# Minibinder mutations against an ISXO2-like transposase domain

The target was an ISXO2-like transposase domain-containing protein, and the sequence used may cover just one domain of it.

Target sequence: MKNRYFKNSKLSEAKFREILRYFALDLTATECAALSHVSVRSINDIYLKIRQGLVVIYLQNSLLKGDLEADESYFGARRVRGKRGRCASGKTIVFGLLKRNGNIYTEIIPDASRASLQAIIRGRADINSIIHTDGWRGYDGLVDIGFDKHFRVNHGADEFAIGSNHVNGIESFWSYAKRRMVQFNGVHKHTFLLYLKETEFRFNNRKTNLYKSLLVMLRNDPL

Starting binder, a three-helix design of 63 residues: MSEYEKINFKVMQLIRETKNPEVLKRLAQKVKDFLVLKIKDPKELVKRAKELYEELKKEAEEN

Structure prediction before any mutation:
């Protein structure tokens, strides 16, 4: 039987859809293997291929527009470090750009420098967007200086940043991502990307049918 | 910052700067092809990432 979602697979389309439902439910490869009666090695390979497909889709996403929350976070480090470290050696640095009540865009960055952050924001945020950061002054300076027409926060925003200028949404994403990503500590940087983009996809589909989103993705770009 | 991370950031810069949807789709496919290779050796990973970057750069310039 032909498989429209996975070309050259020995799996029937029906078996593949079953596996995809388990992936959508965020089941582990071991759990999926047990339920589908397919080897763990085959399930791991399928999960990897799905993650690779997710990266391709998110490379093609459109700009975010509106009220956007921007922040960076550090992954894979000691849980005992209580301070935010800009130079945390060995950690993976992730930038996030979240449309309020909408989608997040994430990217692994080499450093949290103004130049690196500006490059991403200029490339992923619509010029008419309002950028919100926490009270971290590095981001305030970036927003105030770096965007010509884009830097139009509410009048009095720096002082008023206390009221309407908040990052509650992206802090919620970081909490979710940290819980999910802890199992991937110590993996290679490019493998971390795959898990990060899967986490992004699950977050962006938190209010929709994730299984259906995966079917549409794979119909358009089969494995 | 590792050499792979520097190259990856350059790759992402090309992606972010590409406005033509058909060109962007071809660049994204090349990134997918790279990810499928399952490269374990760090030196080979860097080498292949550099080759990917040069391929993307050429494709983006040809528009």
């Amino acid at each position: 039987m032909k498989n429209r979602y996975f070309k050259n697979s020995k799996l029937s389309e029906a078996k593949f859809r079953e596996i995809l439902r388990y992936f959508a439910l965020d089941l582990t490869a071991t759990e999926c293997a047990a339920l589908s009666h397919v080897s763990v090695r085959s399930i791991n390979d399928i999960y990897l291929k799905i993650r690779q497909g997710l990266v391709v889709i998110y490379l093609q996403n459109s700009l975010l527009k509106g009220d956007l929350e921007a922040d960076e976070s550090y992954f894979g480090a000691r849980r005992v470090r209580g301070k935010r470290g800009r130079c945390a050696s060995g950690k993976t640095i992730v930038f996030g750009l979240l449309k309020r009540n909408g989608n997040i865009y994430t990217e692994i960055i080499p450093d949290a420098s103004r130049a690196s952050l500006q490059a991403i924001i200029r490339g992923r945020a619509d010029i008419n967007s309002i950028i919100h950061t926490d009270g971290w002054r590095g981001y305030d300076g970036l927003v105030d200086i770096g965007f010509d027409k884009h830097f139009r926060v509410n009048h009095g925003a720096d002082e008023f940043a206390i009221g309407s200028n908040h990052v509650n949404g992206i802090e919620s994403f970081w909490s979710y991502a940290k819980r999910r990503m802890v199992q991937f500590n110590g993996v290679h940087k490019h493998t971390f990307l795959l898990y990060l983009k899967e986490t992004e996809f699950r977050f962006n589909n938190r209010k929709t049918n994730l299984y259906k989103s995966l079917l549409v993705m794979l119909r358009n770009d089969p494995l | 910052m590792s050499e792979y991370e520097k190259i990856n950031f350059k790759v992402m810069q090309l992606i972010r700067e590409t406005k033509n949807p058909e060109v962007l789709k071809r660049l994204a496919q090349k990134v997918k092809d790279f990810l499928v290779l399952k490269i374990k050796d760090p030196k080979e990973l860097v080498k292949r990432a550099k080759e990917l970057y040069e391929e993307l750069k050429k494709e983006a310039e040809e528009n």

The site on the target comprised a helical face from Leu48 to Gln60, a strand and loop around Glu107 and Pro110, a helix from Ser116 to Arg124, the stretch from His188 to Leu194, and Asp221 in a loop. All structures and binding outcomes described here were computed, with no affinity measurements behind them.

Each variant was made from, and compared with, the baseline, meaning the best design up to that point.

## 1. Lys25Arg

Lys25, on binder helix 2, only grazed the target's Gln60. The modeled complex suggested that Lys25Arg loosened binding, and it was dropped. Arginine had the same marginal contact, so the contacts did not explain the loss.

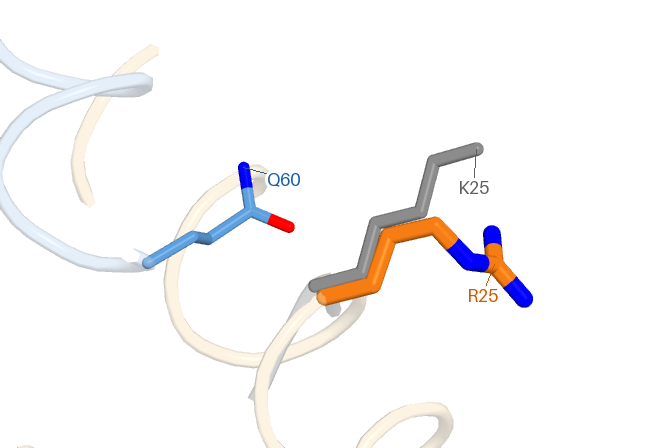
Lys25Arg beside target Gln60, with the old side chain in gray, the new one in orange and target residues in blue. Throughout, dashed lines are the polar contacts of just the one model drawn; a bond that most other predictions lack is treated as absent in the text.

## 2. Lys32Arg

Lys32, also on binder helix 2, lay against target Val56 and formed a salt bridge with Asp221. Applied to the baseline, Lys32Arg was predicted to be roughly neutral and was not kept. Arginine still met Val56 but lacked the salt bridge, suggesting that this ion pair contributed little.

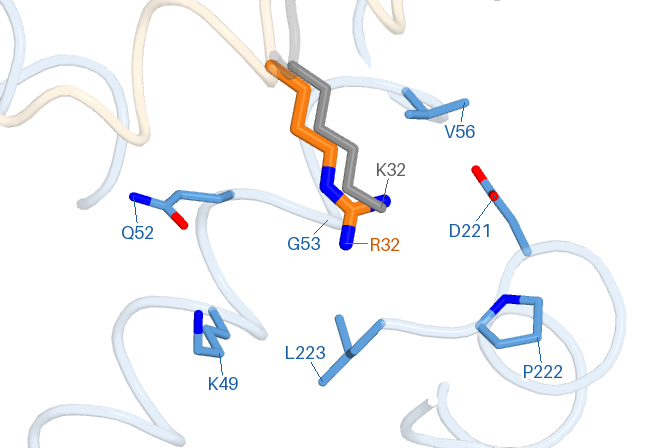
Lys32Arg with nearby target residues including Gln52, Val56 and Asp221.

## 3. Leu24Met

Leu24 of binder helix 2 rested on target Gln60. The Leu24Met variant was expected to associate about as readily as the baseline, so leucine stayed. Methionine made the same contact, and either hydrophobic side chain apparently served.

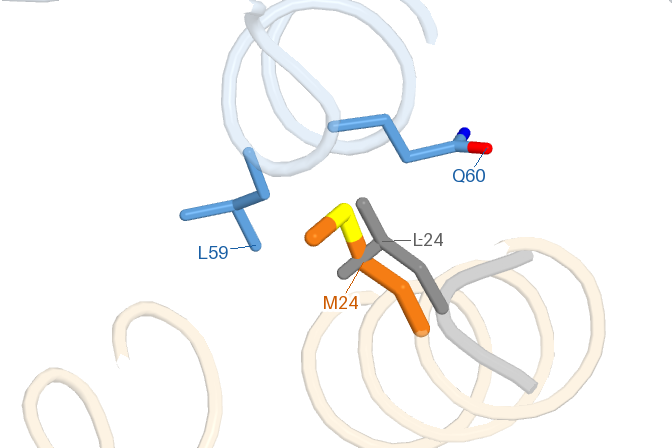
Leu24Met next to target Leu59 and Gln60.

## 4. Met12Arg

Met12, on binder helix 1, packed against target Leu59 and Glu107. Modeling suggested that Met12Arg greatly loosened binding, and it was discarded. The binder could no longer be placed reliably. Although Glu107 offered an opposite charge, burying arginine beside Leu59 probably cost more than any pairing returned.

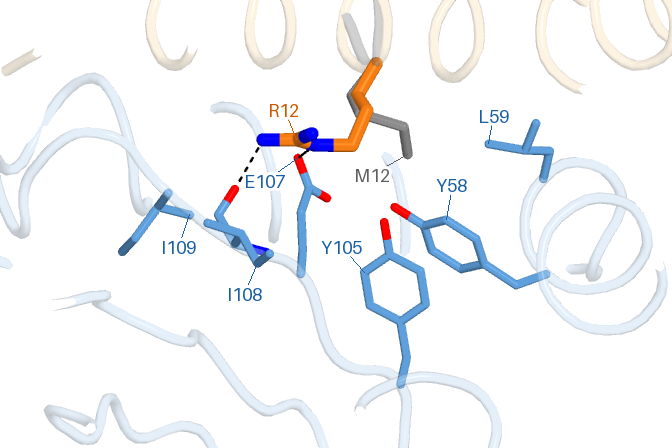
Met12Arg among target residues including Leu59, Tyr105 and Glu107.

## 5. Phe9Lys

The ring of Phe9, on binder helix 1, sat against target Pro110, Ser116 and Ile120. Phe9Lys was predicted to disfavor binding strongly and was rejected. No dependable bound arrangement emerged. A flexible, charged chain was presumably a poor substitute for a ring on this largely nonpolar patch.

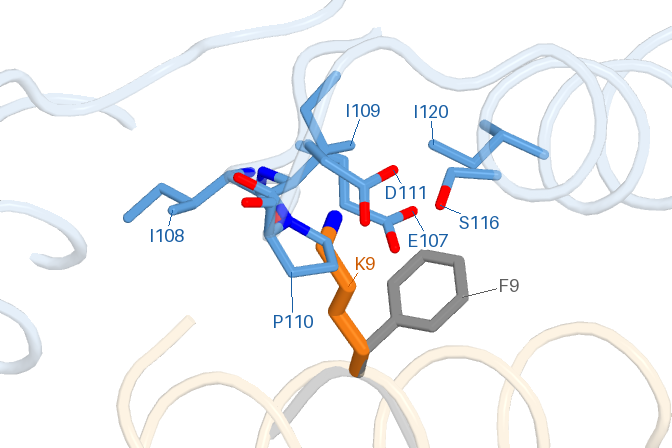
Phe9Lys laid onto the earlier design's pose, near target Pro110, Ser116 and Ile120.

## 6. Gln29His

Gln29, on binder helix 2, made only glancing contact with target Asp221. The Gln29His variant was predicted to associate more readily and became the baseline. Histidine packed against target Val56 and hydrogen-bonded to Asp221, while binder Leu35 lost a backbone hydrogen bond to target Gln52. The imidazole ring likely suited this spot by offering both a flat packing face and a hydrogen-bond donor.

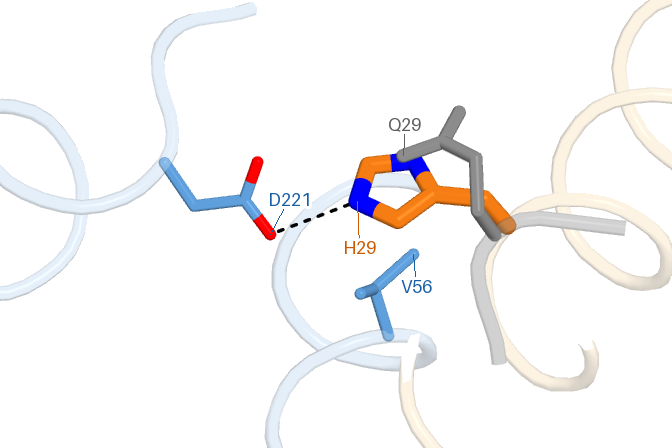
Gln29His with target Val56 and Asp221.

## 7. Met12Val

In the new baseline, binder Met12 still spanned target Leu59 and Glu107. The model indicated that Met12Val weakened binding, so methionine stayed. Valine retained only Glu107, and target His190 lost its backbone hydrogen bond with binder Ile39 and its packing with binder Leu45. Hydrophobic character seemed insufficient without the length to reach Leu59.

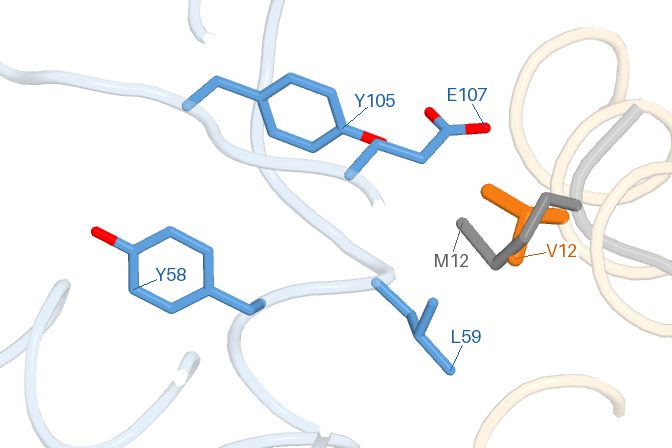
Met12Val with target Tyr58, Leu59, Tyr105 and Glu107.

## 8. Phe9Met

Binder Phe9 now contacted target Ile109 as well as Pro110, Ser116 and Ile120. On this baseline, Phe9Met was computed to disfavor binding heavily and was dropped. Methionine held only Pro110, and binder Tyr4, Ile39 and Leu45 lost contacts with target His190. The patch appeared to need a broad ring, whose removal may have shifted the whole binder.

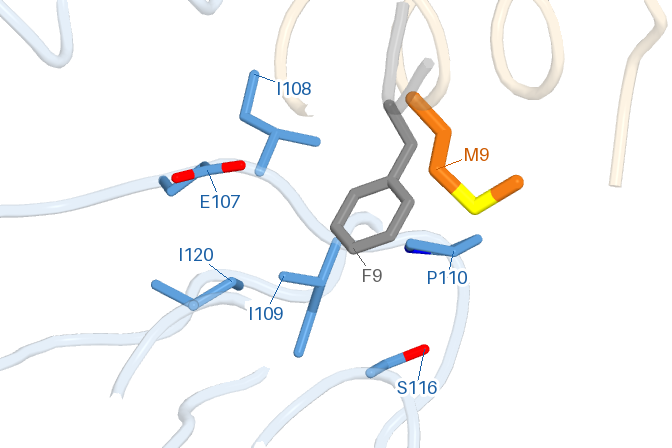
Phe9Met facing target residues including Ile109, Pro110, Ser116 and Ile120.

## 9. Lys32Leu

With His29 in place, binder Lys32 lay along target Gln52 and Val56. The Lys32Leu variant was expected to associate far less readily and was set aside. Leucine kept both neighbors, but contacts shifted elsewhere. Binder Glu5, Phe34 and Val36 gained packing on target Pro110, His190 and Gln52, respectively, while binder Arg16, Leu35 and Lys38 lost it on target Gly123, Val55 and Leu48. Removing the positive charge may have been responsible.

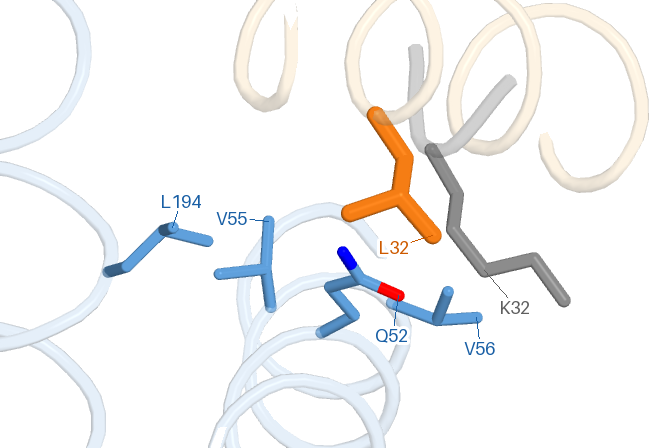
Lys32Leu with target Gln52, Val55, Val56 and Leu194.

## 10. Val36Gln

Val36, on binder helix 2, scarcely reached target Gln52. The modeled complex suggested that Val36Gln left binding essentially unchanged, and valine was retained. Glutamine hydrogen-bonded to Gln52, and binder Tyr4 and Glu5 gained packing on target Lys189 and Pro110. However, binder Lys32 no longer packed against Gln52, so the gains and the loss may have canceled.

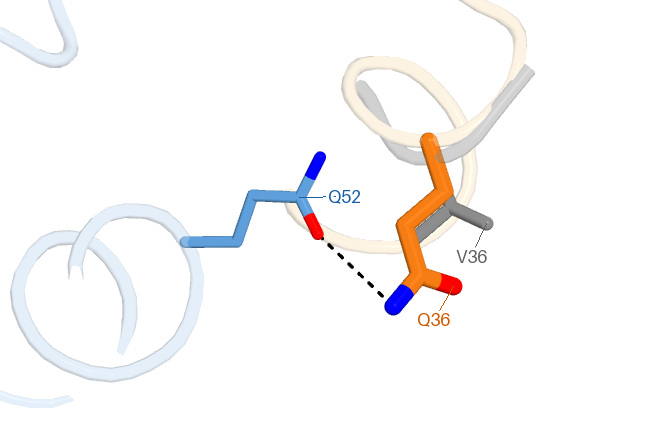
Val36Gln beside target Gln52.

## 11. Met12Ser

Met12Ser put a small polar group where binder methionine touched target Leu59 and Glu107. The mutation was predicted to disfavor binding and was not adopted. Serine merely brushed Glu107, although binder Leu35 gained contact with target His190. As with valine, failure to reach Leu59 was a likely cause.

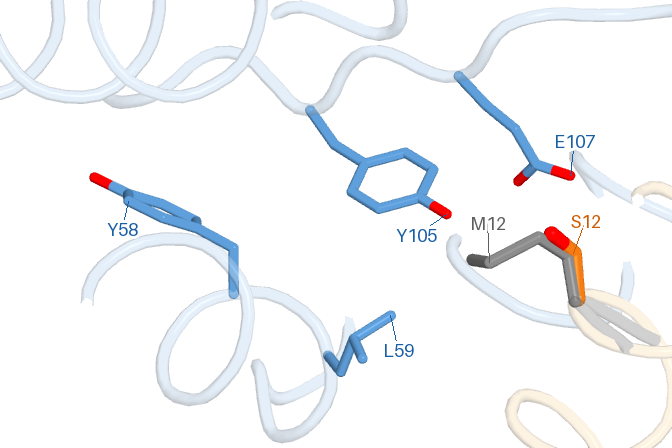
Met12Ser near target Tyr58, Leu59, Tyr105 and Glu107.

## 12. Phe9His

Phe9His exchanged the binder ring that covered target Ile109, Pro110, Ser116 and Ile120 for a smaller, more polar one. This variant was computed to associate much less readily, and the baseline stood. Histidine retained just Pro110, and binder Ile39 and Leu45 lost their contacts with target His190. Aromaticity alone was apparently not enough.

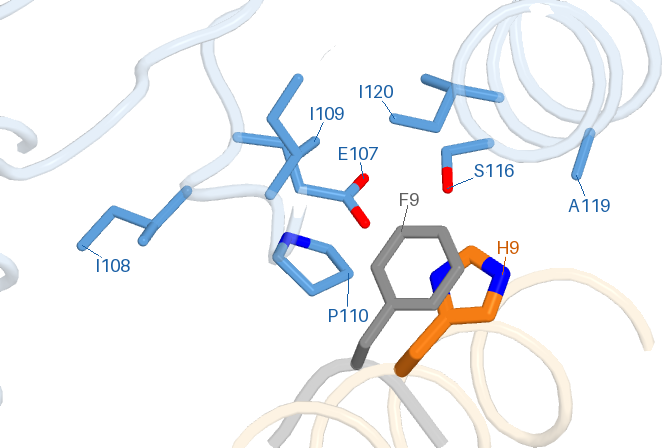
Phe9His among target residues including Ile109, Pro110, Ser116 and Ile120.

## 13. Leu45Lys

Leu45, on binder helix 3, leaned on target His190. Modeling showed no appreciable change in binding for Leu45Lys, which was not carried forward. Lysine hardly met His190, and binder Tyr4, Leu35 and Lys38 lost packing on target His190, Val55 and Leu48, respectively. The contacts did not reveal why these losses were tolerated.

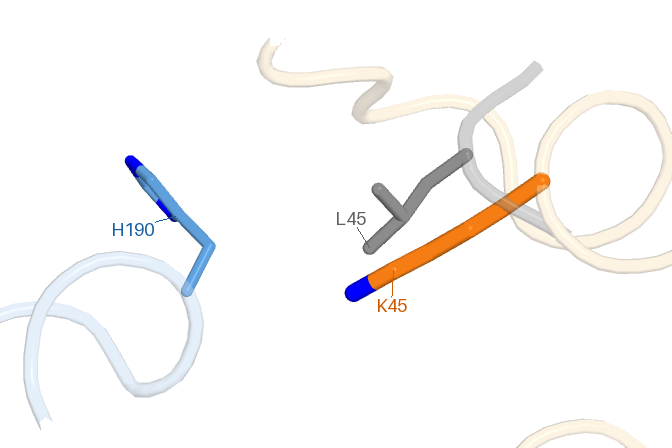
Leu45Lys next to target His190.

## 14. Phe9Tyr

Phe9Tyr added a hydroxyl to the binder ring lying on target Ile109, Pro110, Ser116 and Ile120. Applied to the baseline, it was predicted to disfavor binding sharply and was rejected. Tyrosine packed against Pro110 alone. The hydroxyl may have lacked room or a polar partner, displacing the ring.

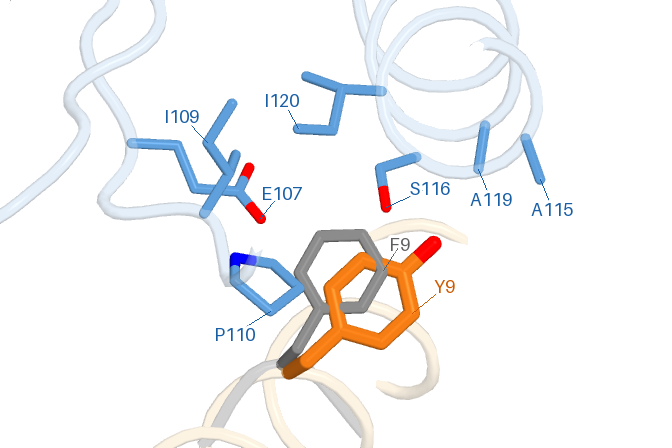
Phe9Tyr with target residues including Pro110, Ser116, Ala119 and Ile120.

## 15. Lys25Asp

Binder Lys25 packed against target Gln60 in this baseline. The charge-reversed Lys25Asp variant was expected to associate less readily and was dropped. Aspartate only skimmed Gln60. Binder Lys38 lost its packing on target Leu48, and target His190 gained contact with binder Leu35 but lost its hydrogen bond with binder Ile39. Shorter reach and repulsion from target Asp221 were plausible causes.

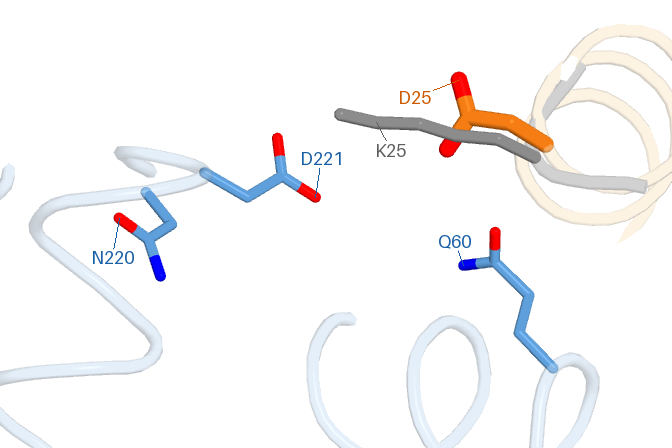
Lys25Asp with target Gln60, Asn220 and Asp221.

## 16. Lys32Gln

Lys32Gln placed a neutral amide where the binder's lysine met target Gln52 and Val56. The modeled complex pointed to much looser binding, so lysine stayed. Glutamine preserved both contacts. Elsewhere, the binder gained packing on target Lys189, Leu194 and Gln52, but lost it on Gly123 and Leu48, along with a hydrogen bond to His190. Since leucine also fared badly and arginine had been tolerated in the starting design, positive charge probably mattered here.

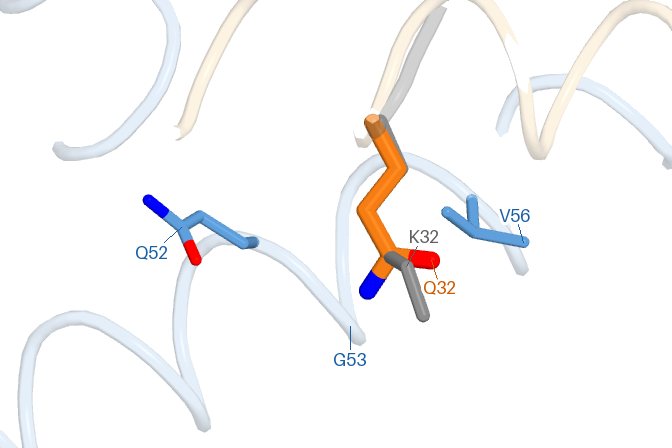
Lys32Gln near target Gln52, Gly53 and Val56.

## 17. Arg16Ile

Arg16, on binder helix 1, formed a salt bridge with target Glu107 and lay across Ile120, Gly123 and Arg124. Arg16Ile was computed to be highly unfavorable for binding and was discarded. The prediction gave no trustworthy placement of the binder. Short, uncharged isoleucine presumably replaced neither the ion pair nor the extended packing.

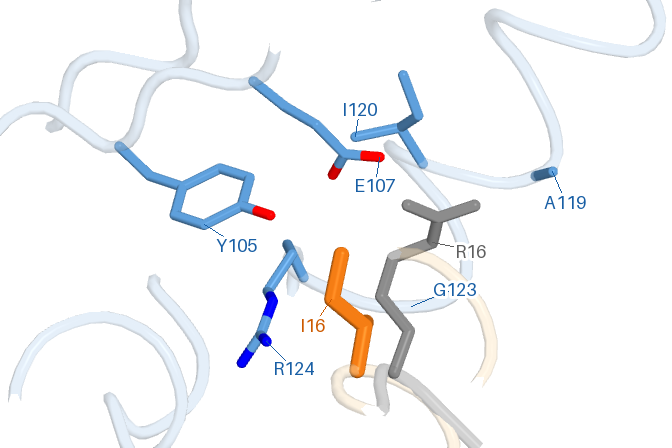
Arg16Ile laid onto the earlier design's pose, near target Glu107, Ile120, Gly123 and Arg124.

## 18. Pro42Glu

Pro42, on binder helix 3, had no persistent contact with the target. The Pro42Glu variant was predicted to associate more readily and became the baseline. Glutamate took over the salt bridge to target Lys189 from binder Glu5. Binder Tyr4 and Glu5 gained packing on target Lys189 and Pro110, while binder Lys38 lost it on target Leu48. Target Asp221 traded its hydrogen bond with binder His29 for a salt bridge with binder Lys25. The new charge pairing likely helped, though removing proline may also have contributed.

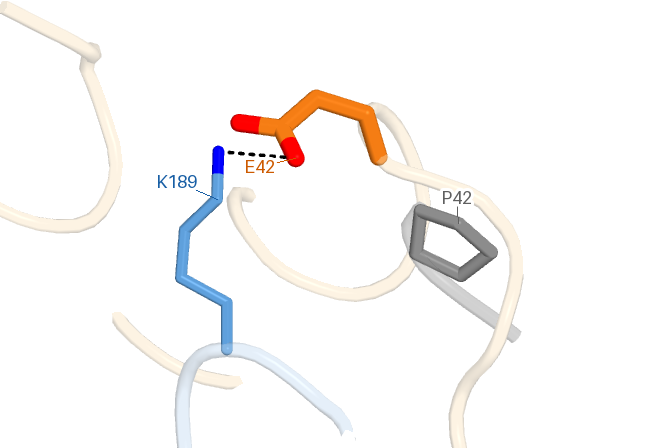
Pro42Glu beside target Lys189.

## The resulting design and the target's preferences

The best design overall was Gln29His/Pro42Glu. Its interface was modeled with confidence, and it was predicted to bind far better than the start.

Final sequence: MSEYEKINFKVMQLIRETKNPEVLKRLAHKVKDFLVLKIKDEKELVKRAKELYEELKKEAEEN

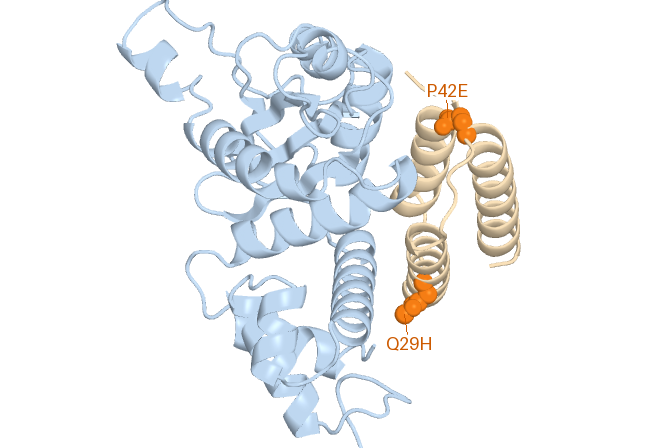
The whole final complex, with the target in pale blue, the binder in pale orange and the Gln29His/Pro42Glu side chains as orange spheres.

On binder helix 1, the predictions favored phenylalanine at position 9, against target Pro110, Ser116 and Ile120; even tyrosine was a poor substitute. Position 12 called for a long, nonpolar chain such as methionine to reach target Leu59. At position 16, arginine paired with target Glu107 was strongly preferred to isoleucine, the only alternative tried.

On binder helices 2 and 3, they favored a positive charge at 32, histidine at 29 against target Val56, lysine at 25 near target Gln60 and Asp221, and glutamate at 42 opposite target Lys189. Binder positions 24, 36 and 45 each tolerated the one substitution tested, without benefit.

The changes to avoid, according to the predictions, were replacing the binder's Phe9, shortening or charging Met12, neutralizing Arg16 or Lys32, and exchanging Lys25 for arginine or aspartate.